# Fitting antibody loops to an archaeal thioesterase

How can antibody loops grip a surface that is both greasy and charged? This site, on an acyl-CoA thioesterase from Halobacteriales, set phenylalanines and a methionine beside arginines and an aspartate. A binder had to cover the nonpolar groups without leaving the charges short of partners.

The target sequence: MEEIFENRVRFAETDMQGIVFYGNYLTYQDETVSEYLRRIGYGYATMEAADWDVHVVGVDLDYRGQATFGDVVGNAIRVTAIGDASITYEYAAHRKPETDDEEPELLAEGTLTHVAVDAATGSPTTVPEGFREAVAGFQEEAPDR

The starting antibody Fv: VH: EVKLVESEGGLVQPGSSMKFSCTASGFTFGSHVMAWVRQVPGKGLEWVANIYGNGERKDYLDSLKSRFIISRDNAKNILYLQMSSLKSEDTATYYCARLSIGGALDYWGQGTTLTVSS VL: DIVMTQSQKFMSTSVGDRVSVTCKASQNIRNDVAWYQQKPGQSPKALIYSASTRYSGVPDRFTGSGSGTDFTLTINNVQSEDLAYFCQQDYTRHLTFGGGTKLEIK

Predicted complex (target, then binder):
Amino acid sequence: MEEIFENRVRFAETDMQGIVFYGNYLTYQDETVSEYLRRIGYGYATMEAADWDVHVVGVDLDYRGQATFGDVVGNAIRVTAIGDASITYEYAAHRKPETDDEEPELLAEGTLTHVAVDAATGSPTTVPEGFREAVAGFQEEAPDR
Amino acid sequence: EVKLVESEGGLVQPGSSMKFSCTASGFTFGSHVMAWVRQVPGKGLEWVANIYGNGERKDYLDSLKSRFIISRDNAKNILYLQMSSLKSEDTATYYCARLSIGGALDYWGQGTTLTVSS
Amino acid sequence: DIVMTQSQKFMSTSVGDRVSVTCKASQNIRNDVAWYQQKPGQSPKALIYSASTRYSGVPDRFTGSGSGTDFTLTINNVQSEDLAYFCQQDYTRHLTFGGGTKLEIK
Repeated sequence: MEEIFENRVRFAETDMQGIVFYGNYLTYQDETVSEYLRRIGYGYATMEAADWDVHVVGVDLDYRGQATFGDVVGNAIRVTAIGDASITYEYAAHRKPETDDEEPELLAEGTLTHVAVDAATGSPTTVPEGFREAVAGFQEEAPDR
Repeated sequence: EVKLVESEGGLVQPGSSMKFSCTASGFTFGSHVMAWVRQVPGKGLEWVANIYGNGERKDYLDSLKSRFIISRDNAKNILYLQMSSLKSEDTATYYCARLSIGGALDYWGQGTTLTVSS
Repeated sequence: DIVMTQSQKFMSTSVGDRVSVTCKASQNIRNDVAWYQQKPGQSPKALIYSASTRYSGVPDRFTGSGSGTDFTLTINNVQSEDLAYFCQQDYTRHLTFGGGTKLEIK
């Protein structure tokens, strides 16, 4: 799974014990998926111009470790499955080591599900074939379907 | 009103140890990250260490972490700085300070002076 | 560590003037900058955080600006006291300060 987005933990994102407040991982994930879509040529402006959009319909996150103020977080995402109208991603966030002899530490992992919608009506629509091709061309491991 | 009052400073010889305390009042002490910052005469400010609310997490200036220990007593509202193997370059005014949500130090004590001289 | 550079150590000015104190970071630090005022014989006083947000009670003659690497504290209507101004970054856990800029008031 390729790192798509990197962020440094800001003081304001932590609690009084210096640990990233768990809700901020949703923000990190959102920035990561936005960057992923931009990289494959399907940023939100591009989708709107082509009369479709994606809506988040589900998120699952499990918290495996803790990050603190000033830590550097590597955010990875990939598409695991594309249904008729759904796009499923897997997401992971790791604390990047300060030295070469340390391994990244898993902080959070989970899934995100989009539904493709018609931009005008908001109703579910078929995921465009160009999107499927862009994902398959970008990722080392092609999604299911 | 927020108040931070450092203990009395001193003159010590190189190699000595010293401990500063800072008594806090006017806010919920255990809910704030606290810091020590020092100011060398004729120079700017140098951050020394942070200690987080429950006292378990600490950050230090790398060059000092082998010799300096920050700690807190939340029951007594006291911040501490234990300094060992003191060198002449540790001569400075030491400030107790509170980190605000924005990452700046919004309240400072009056400062206490350490002089390390033979 | 991130070096914060205040290239002017001293600035001459007059009461009522507008002055700009500059601070340059050694890397992009977004808007994670604070500004402090220090009077002779006193501890620093926080003026600005997040590059441009004033602390409560700070007069509006103090304005912070900038992002990335270049930051400015603008002081309108300079007062008749000798004052020093310091920038500080909180982008990393190892906080660092600029060397300071002292205003010399004529």

Residues are numbered sequentially along each chain, not by an antibody convention. Every structure and outcome here was computed, and none was measured in a lab.

At the start, the heavy chain faced target F11 and the M16 to G18 stretch, while the light chain faced target R8, R10, F69 and D71.

## Design 1

We begin in CDR-H3 with heavy-chain S100->V, replacing a serine that grazed target F11. With this substitution, contact with the target was predicted to weaken. No reliable bound structure emerged, so the cause was unclear, though a branched, nonpolar side chain may have suited the loop poorly.

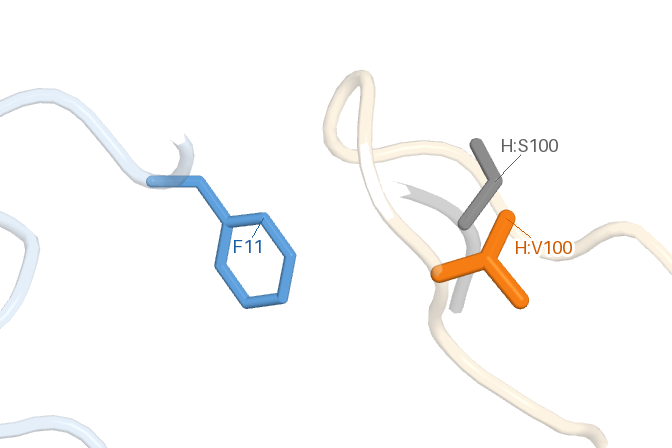
Heavy-chain S100->V near target F11, with the old side chain gray, the new one orange and target residues blue. Dashes in these pictures mark polar contacts in a single prediction; the description keeps to bonds found in a majority of the models.

## Design 2

Next came heavy-chain Y52->R and I101->V with light-chain N31->Q. Y52, in CDR-H2, lay against target Q17 and G18, I101 brushed target F11 and A12, and N31 hydrogen-bonded to target R10.

Together they greatly weakened predicted binding, and the binder's placement became uncertain. Trading a flat ring for a flexible cation was a plausible cause, but no substitution was isolated.

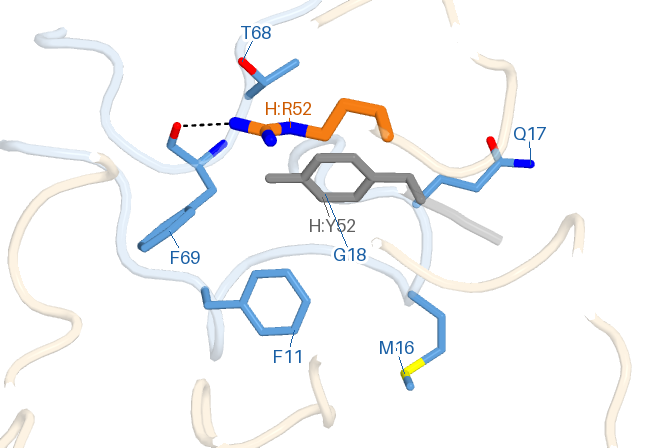
Heavy-chain Y52->R, with target F11, M16, Q17 and G18.

## Design 3

This design combined heavy-chain G30->A and R57->Y with light-chain D32->E. G30 skimmed target M16, R57 rested on target T68, and D32, in CDR-L1, formed a salt bridge with target R10.

Applied to the best design so far, the set strongly disfavored predicted binding and left no trustworthy complex. Glutamate kept the charge, but its extra carbon might have misplaced it; either heavy-chain change could equally have been responsible.

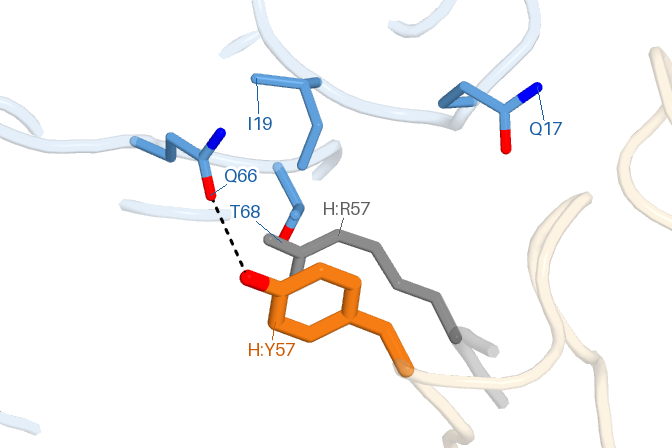
Heavy-chain R57->Y, with target Q17, I19, Q66 and T68.

## Design 4

Here heavy-chain S31->E and S100->N joined light-chain N31->D. The serines lightly touched target M16 and F11, respectively, and N31 had its hydrogen bond to target R10.

In silico, affinity improved, making this the best design so far. Light-chain D31 formed a salt bridge with target R10, heavy-chain E31 settled against target M16, and heavy-chain N100 still only grazed target F11. Aspartate offered the arginine a negative charge at asparagine's length, an attractive explanation, although the substitutions shared the credit.

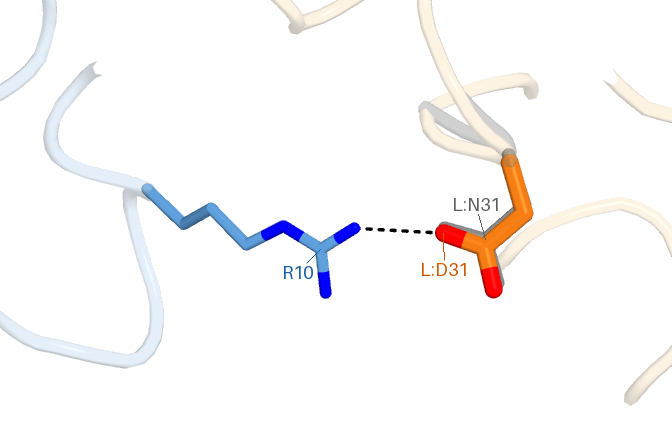
Light-chain N31->D beside target R10.

## Design 5

Heavy-chain R57->I came with light-chain R30->Q and R93->K. R57 lay on target T68, and R30 against the like-charged target R10. R93, in CDR-L3, touched target F69 and G70, hydrogen-bonded to the F69 backbone, and formed salt bridges with target D71 and E98.

With these applied, contact was expected to weaken sharply. The complex could not be modelled with confidence, so any relief from removing a repulsive charge was apparently outweighed.

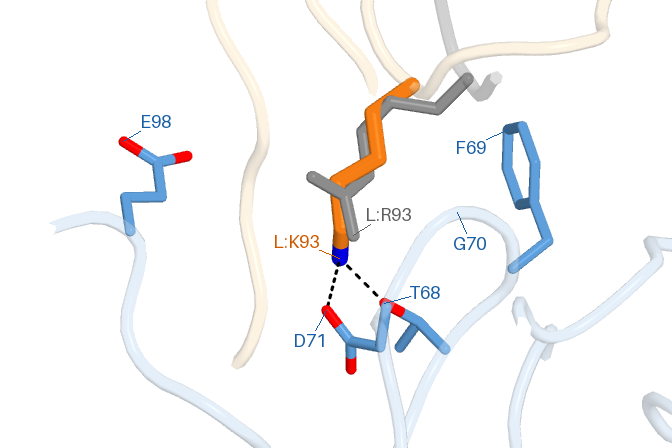
Light-chain R93->K, with target F69, G70, D71 and E98.

## Design 6

The substitutions were heavy-chain Y52->W and N54->G with light-chain T92->Q. Y52 covered target Q17 and G18, N54 lay against target Q17 and hydrogen-bonded to it, and T92 leaned on target R8.

They weakened predicted binding severely, leaving no dependable structure. Perhaps tryptophan was too large, or glycine gave up too much of the hold on target Q17.

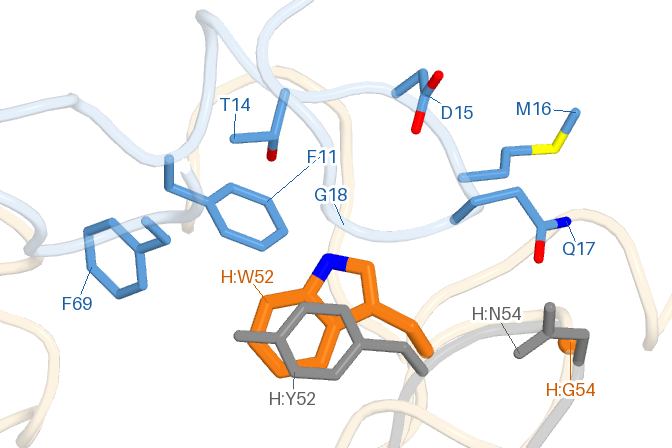
Heavy-chain Y52->W and N54->G, with target F11, M16, Q17 and G18.

## Design 7

Now take heavy-chain R57->I and I101->G with light-chain D31->Q. R57 contacted target T68, I101 just reached target A12, and D31 paired with target R10.

This combination heavily disfavored computed binding, and the binder found no clear position. Glutamine could not keep the salt bridge, and glycine may have loosened CDR-H3. Every design replacing R57 had also fared badly, though always with other changes present.

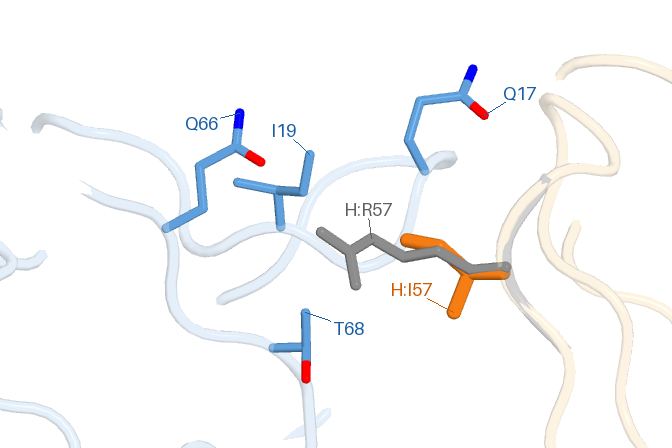
Heavy-chain R57->I laid onto the earlier design's pose, with target Q17, I19, Q66 and T68.

## Design 8

Heavy-chain G103->Y put a ring on a CDR-H3 position that had only faint contact with target F11. The variant's computed affinity declined steeply relative to the best design so far.

The tyrosine still merely brushed target F11, and light-chain T92 lost its contact with target R8. The loop may have needed glycine's small size or backbone freedom, with the added bulk shifting the binder.

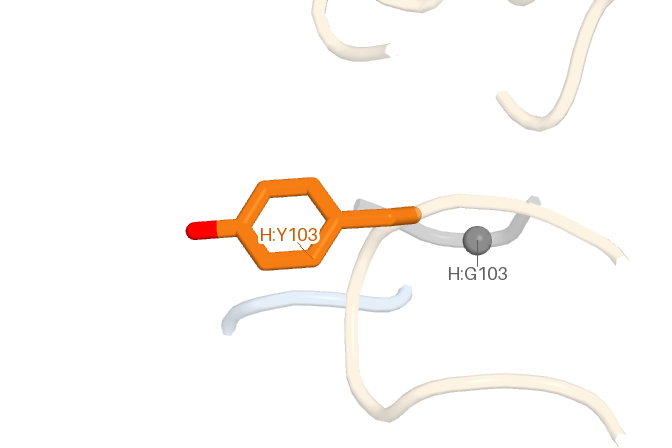
Heavy-chain G103->Y, with the old binder laid onto the new pose and no target residue close enough to draw.

## Design 9

One position earlier, heavy-chain G102->Y replaced a glycine with no steady target contact. With it, contact was predicted to strengthen, and this became the best design so far.

The new ring lay against target A12, probably burying nonpolar surface that had gone unused. The same substitution at neighboring glycines thus gave opposite results, presumably because only here did the ring have room and a partner.

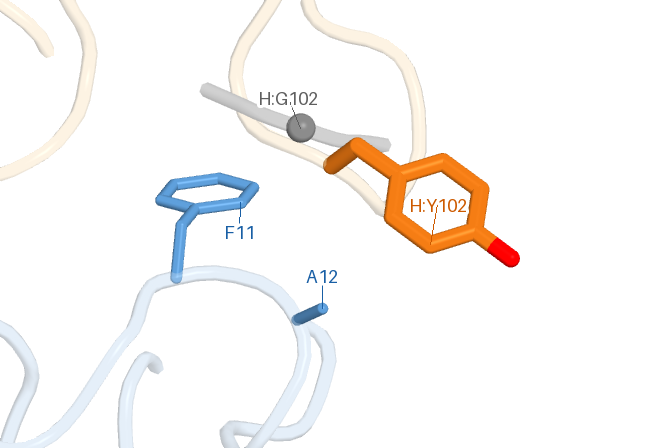
Heavy-chain G102->Y, with target F11 and A12.

## Design 10

Heavy-chain I101->H changed a residue at the fringe of target F11 and A12. It had little effect on predicted binding and was not kept.

Histidine sat against target A12 and hydrogen-bonded to its backbone. That gain may have been offset by the cost of taking a polar group out of water.

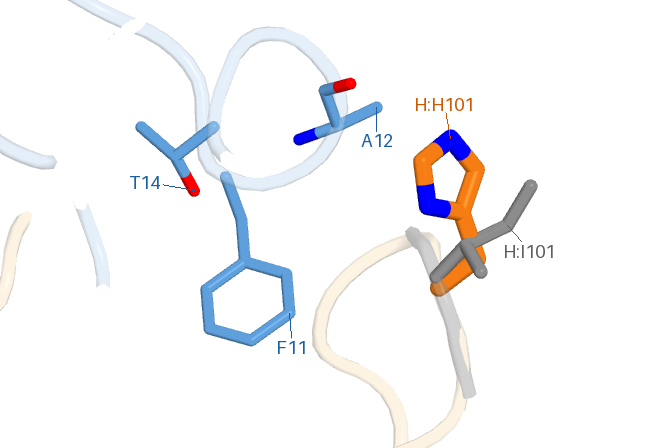
Heavy-chain I101->H, with target F11, A12 and T14.

## Design 11

Heavy-chain G53->N altered a CDR-H2 glycine whose backbone hydrogen-bonded to that of target M16. Applied to the best design so far, it disfavored predicted binding.

Asparagine touched target M16 and bonded to its backbone, while heavy-chain Y52 reached target F11 and heavy-chain I101 gained a backbone bond to target A12. But heavy-chain N54 lost its backbone hydrogen bond to target Q17. A side chain this large seemingly disturbed the close fit of the loops.

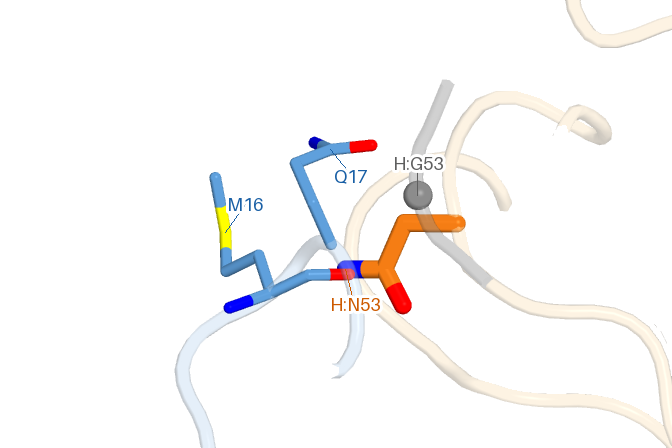
Heavy-chain G53->N, with target M16 and Q17.

## Design 12

Heavy-chain G53->A accompanied light-chain Y91->D and R93->F. G53 held the target M16 backbone, Y91 rested on target R8, and R93 engaged target F69, G70 and D71.

In silico, affinity was on par with the best design so far, which stayed. Heavy-chain A53 kept the backbone bond and touched target M16. Light-chain D91 formed a salt bridge with target R8, while light-chain F93 stayed against target F69 but gave up arginine's hydrogen bond and salt bridge. Gains, including new hydrogen bonds from heavy-chain R57 to target T68 and light-chain R30 to the target R8 backbone, may have balanced the losses.

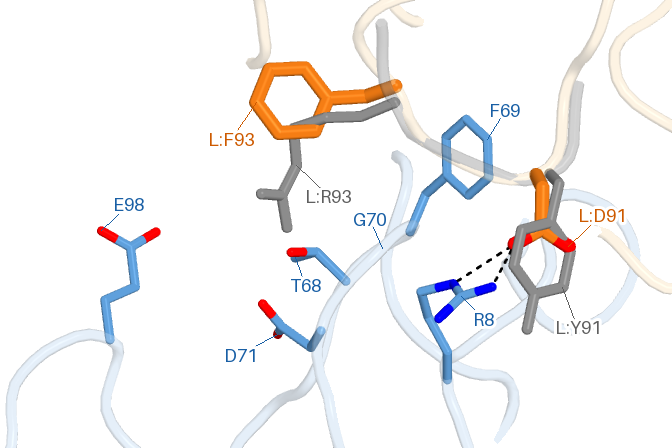
Light-chain R93->F and Y91->D, with target R8, F69 and D71.

## Design 13

Heavy-chain I101->H returned alongside light-chain D90->I and R93->K. I101 grazed target F11 and A12, D90 grazed target F69, and R93 engaged target F69, G70 and D71.

With all three applied, contact was expected to strengthen, and they were carried forward. Heavy-chain H101 again bonded to the target A12 backbone, and heavy-chain Y52 reached target F11. Light-chain K93 kept contact with target F69 and the D71 salt bridge, and hydrogen-bonded to target T68. Light-chain I90 lightly touched target F11 and F69.

Histidine alone had been neutral, which pointed to the light-chain changes or the combination. Removing a carboxylate near the phenylalanines plausibly helped.

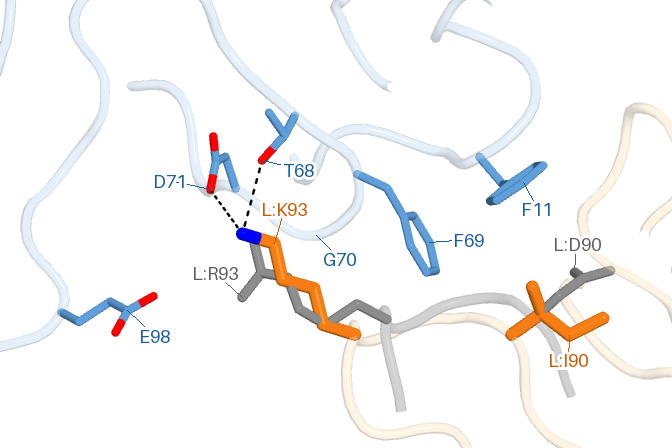
Light-chain R93->K and D90->I, with target F11, T68, F69 and D71.

## Design 14

This design made heavy-chain H101->K with light-chain R30->E and K93->R. H101 bonded to target A12, R30 crowded target R10, and K93 held target T68, F69 and D71.

The set left predicted binding about level and was not adopted. Light-chain E30 turned repulsion into a salt bridge with target R10, and light-chain R93 bonded to target D71, E98 and the F69 backbone. Heavy-chain K101, however, lost the hydrogen bond to target A12. The effects may have cancelled, or R10 may already have had enough acidic partners.

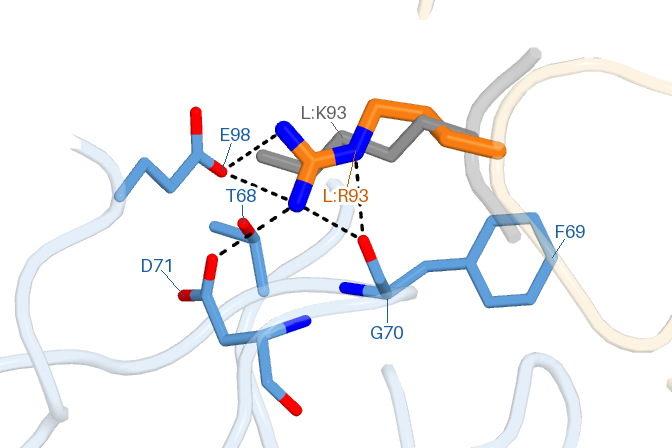
Light-chain K93->R, with target T68, F69, D71 and E98.

## Design 15

Heavy-chain Y52->I and G103->F came with light-chain L95->I. Y52 now spanned target F11, M16, Q17 and G18, G103 skimmed target F11, and L95 lay on target F69.

These strongly disfavored predicted binding, and no credible complex formed. A ring at heavy-chain 103 had already been costly alone, making phenylalanine a suspect, though the isoleucines could also have contributed.

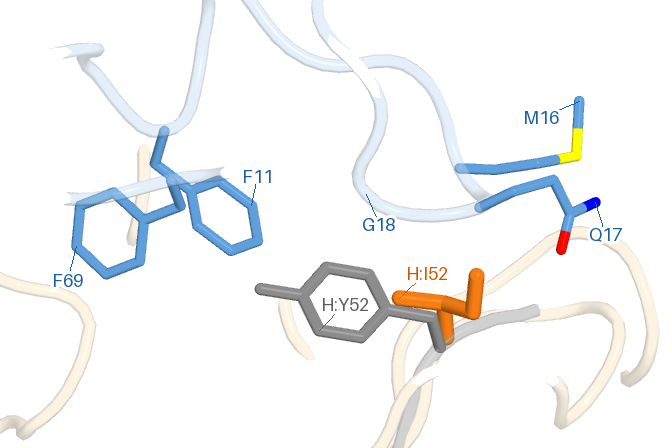
Heavy-chain Y52->I laid onto the earlier design's pose, with target F11, M16, Q17 and G18.

## Design 16

Heavy-chain Y52->I was next paired with light-chain R30->W and D32->P. Y52 covered target F11 and M16 to G18, while R30 and D32 both met target R10, the aspartate through a salt bridge.

Computed affinity fell far below the best design so far. Heavy-chain I52 moved to target G18, I19 and T68; heavy-chain G53 switched its backbone bond from target M16 to Q17, and heavy-chain N54 let go of Q17. Light-chain P32 touched target R10 without a charge, and light-chain W30 found no steady partner. CDR-H2 had apparently slipped along the target, and new bonds from heavy-chain R57 to target T68 and D71 did not compensate.

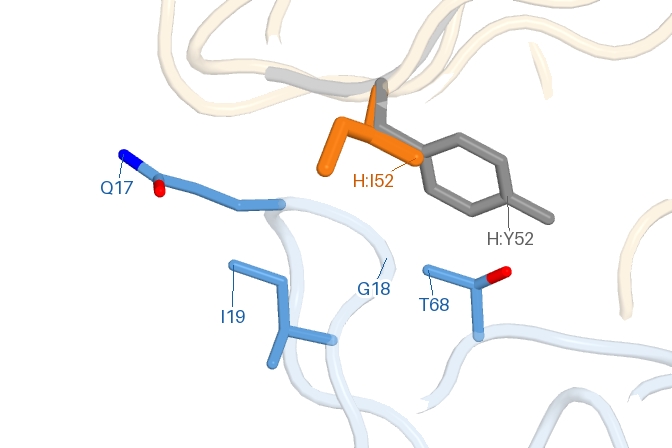
Heavy-chain Y52->I, with the old binder laid onto the new pose and target Q17, G18, I19 and T68 drawn.

## Design 17

Heavy-chain Y52->L joined light-chain R30->Q and T92->E. Y52 had its broad contact around target Q17, R30 lay against target R10, and T92 brushed target R8 and F69.

With these applied, contact was predicted to weaken greatly, and the binding geometry was unresolved. Leucine probably could not reproduce tyrosine's flat face, although the light-chain substitutions could not be excluded.

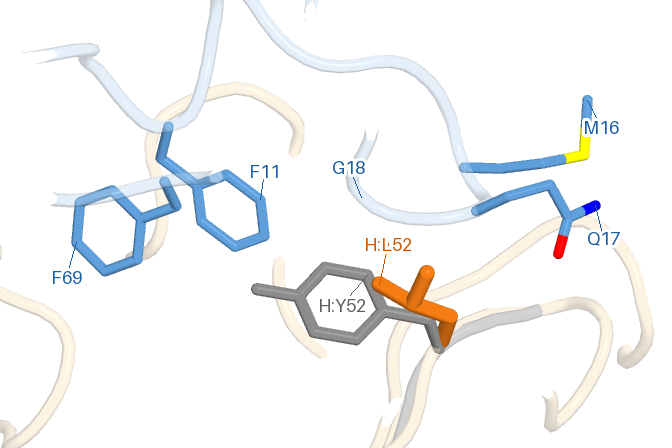
Heavy-chain Y52->L laid onto the earlier design's pose, with target F11, M16, Q17 and G18.

## What this target wanted

The overall best was design 13, with a confidently modelled interface and far better predicted binding than the start. It carried heavy-chain S31->E, S100->N, I101->H and G102->Y, plus light-chain N31->D, D90->I and R93->K.

Its sequence: VH: EVKLVESEGGLVQPGSSMKFSCTASGFTFGEHVMAWVRQVPGKGLEWVANIYGNGERKDYLDSLKSRFIISRDNAKNILYLQMSSLKSEDTATYYCARLNHYGALDYWGQGTTLTVSS VL: DIVMTQSQKFMSTSVGDRVSVTCKASQNIRDDVAWYQQKPGQSPKALIYSASTRYSGVPDRFTGSGSGTDFTLTINNVQSEDLAYFCQQIYTKHLTFGGGTKLEIK

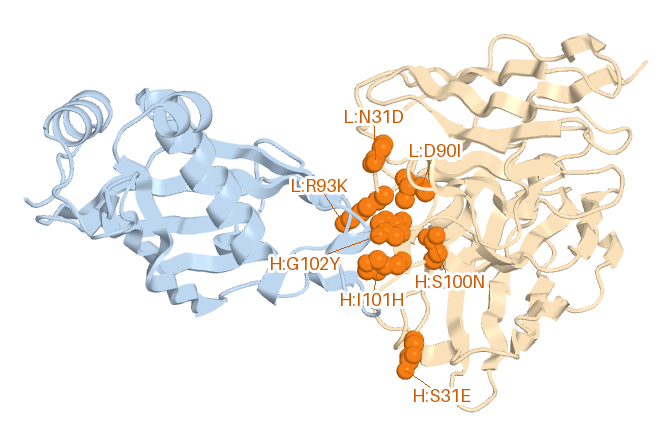
The final complex, with the target pale blue, the binder pale orange and side chains that differ from the start as orange spheres.

On the heavy chain, the predictions favored Y52 across target F11 and M16 to G18, a tiny residue at 53 bonding to the target M16 backbone, N54 on target Q17 and R57 on target T68. Nonpolar V33 and L99 covered target F11, and Y102 covered target A12. Support for Y52, N54 and R57 rested on their contacts and on combined substitutions.

On the light chain, they favored aspartates at 31 and 32 for target R10, Y91 against target R8, and L95 against target F69. Lysine or arginine at 93 suited target D71, although phenylalanine was tolerated in one combination.

The predictions argued against heavy-chain valine at 100, asparagine at 53 and a ring at 103 and, less directly, against replacing heavy-chain Y52 or removing the acids facing target R10. They favored adding bulk where it met open target surface while leaving the fit of CDR-H2 undisturbed.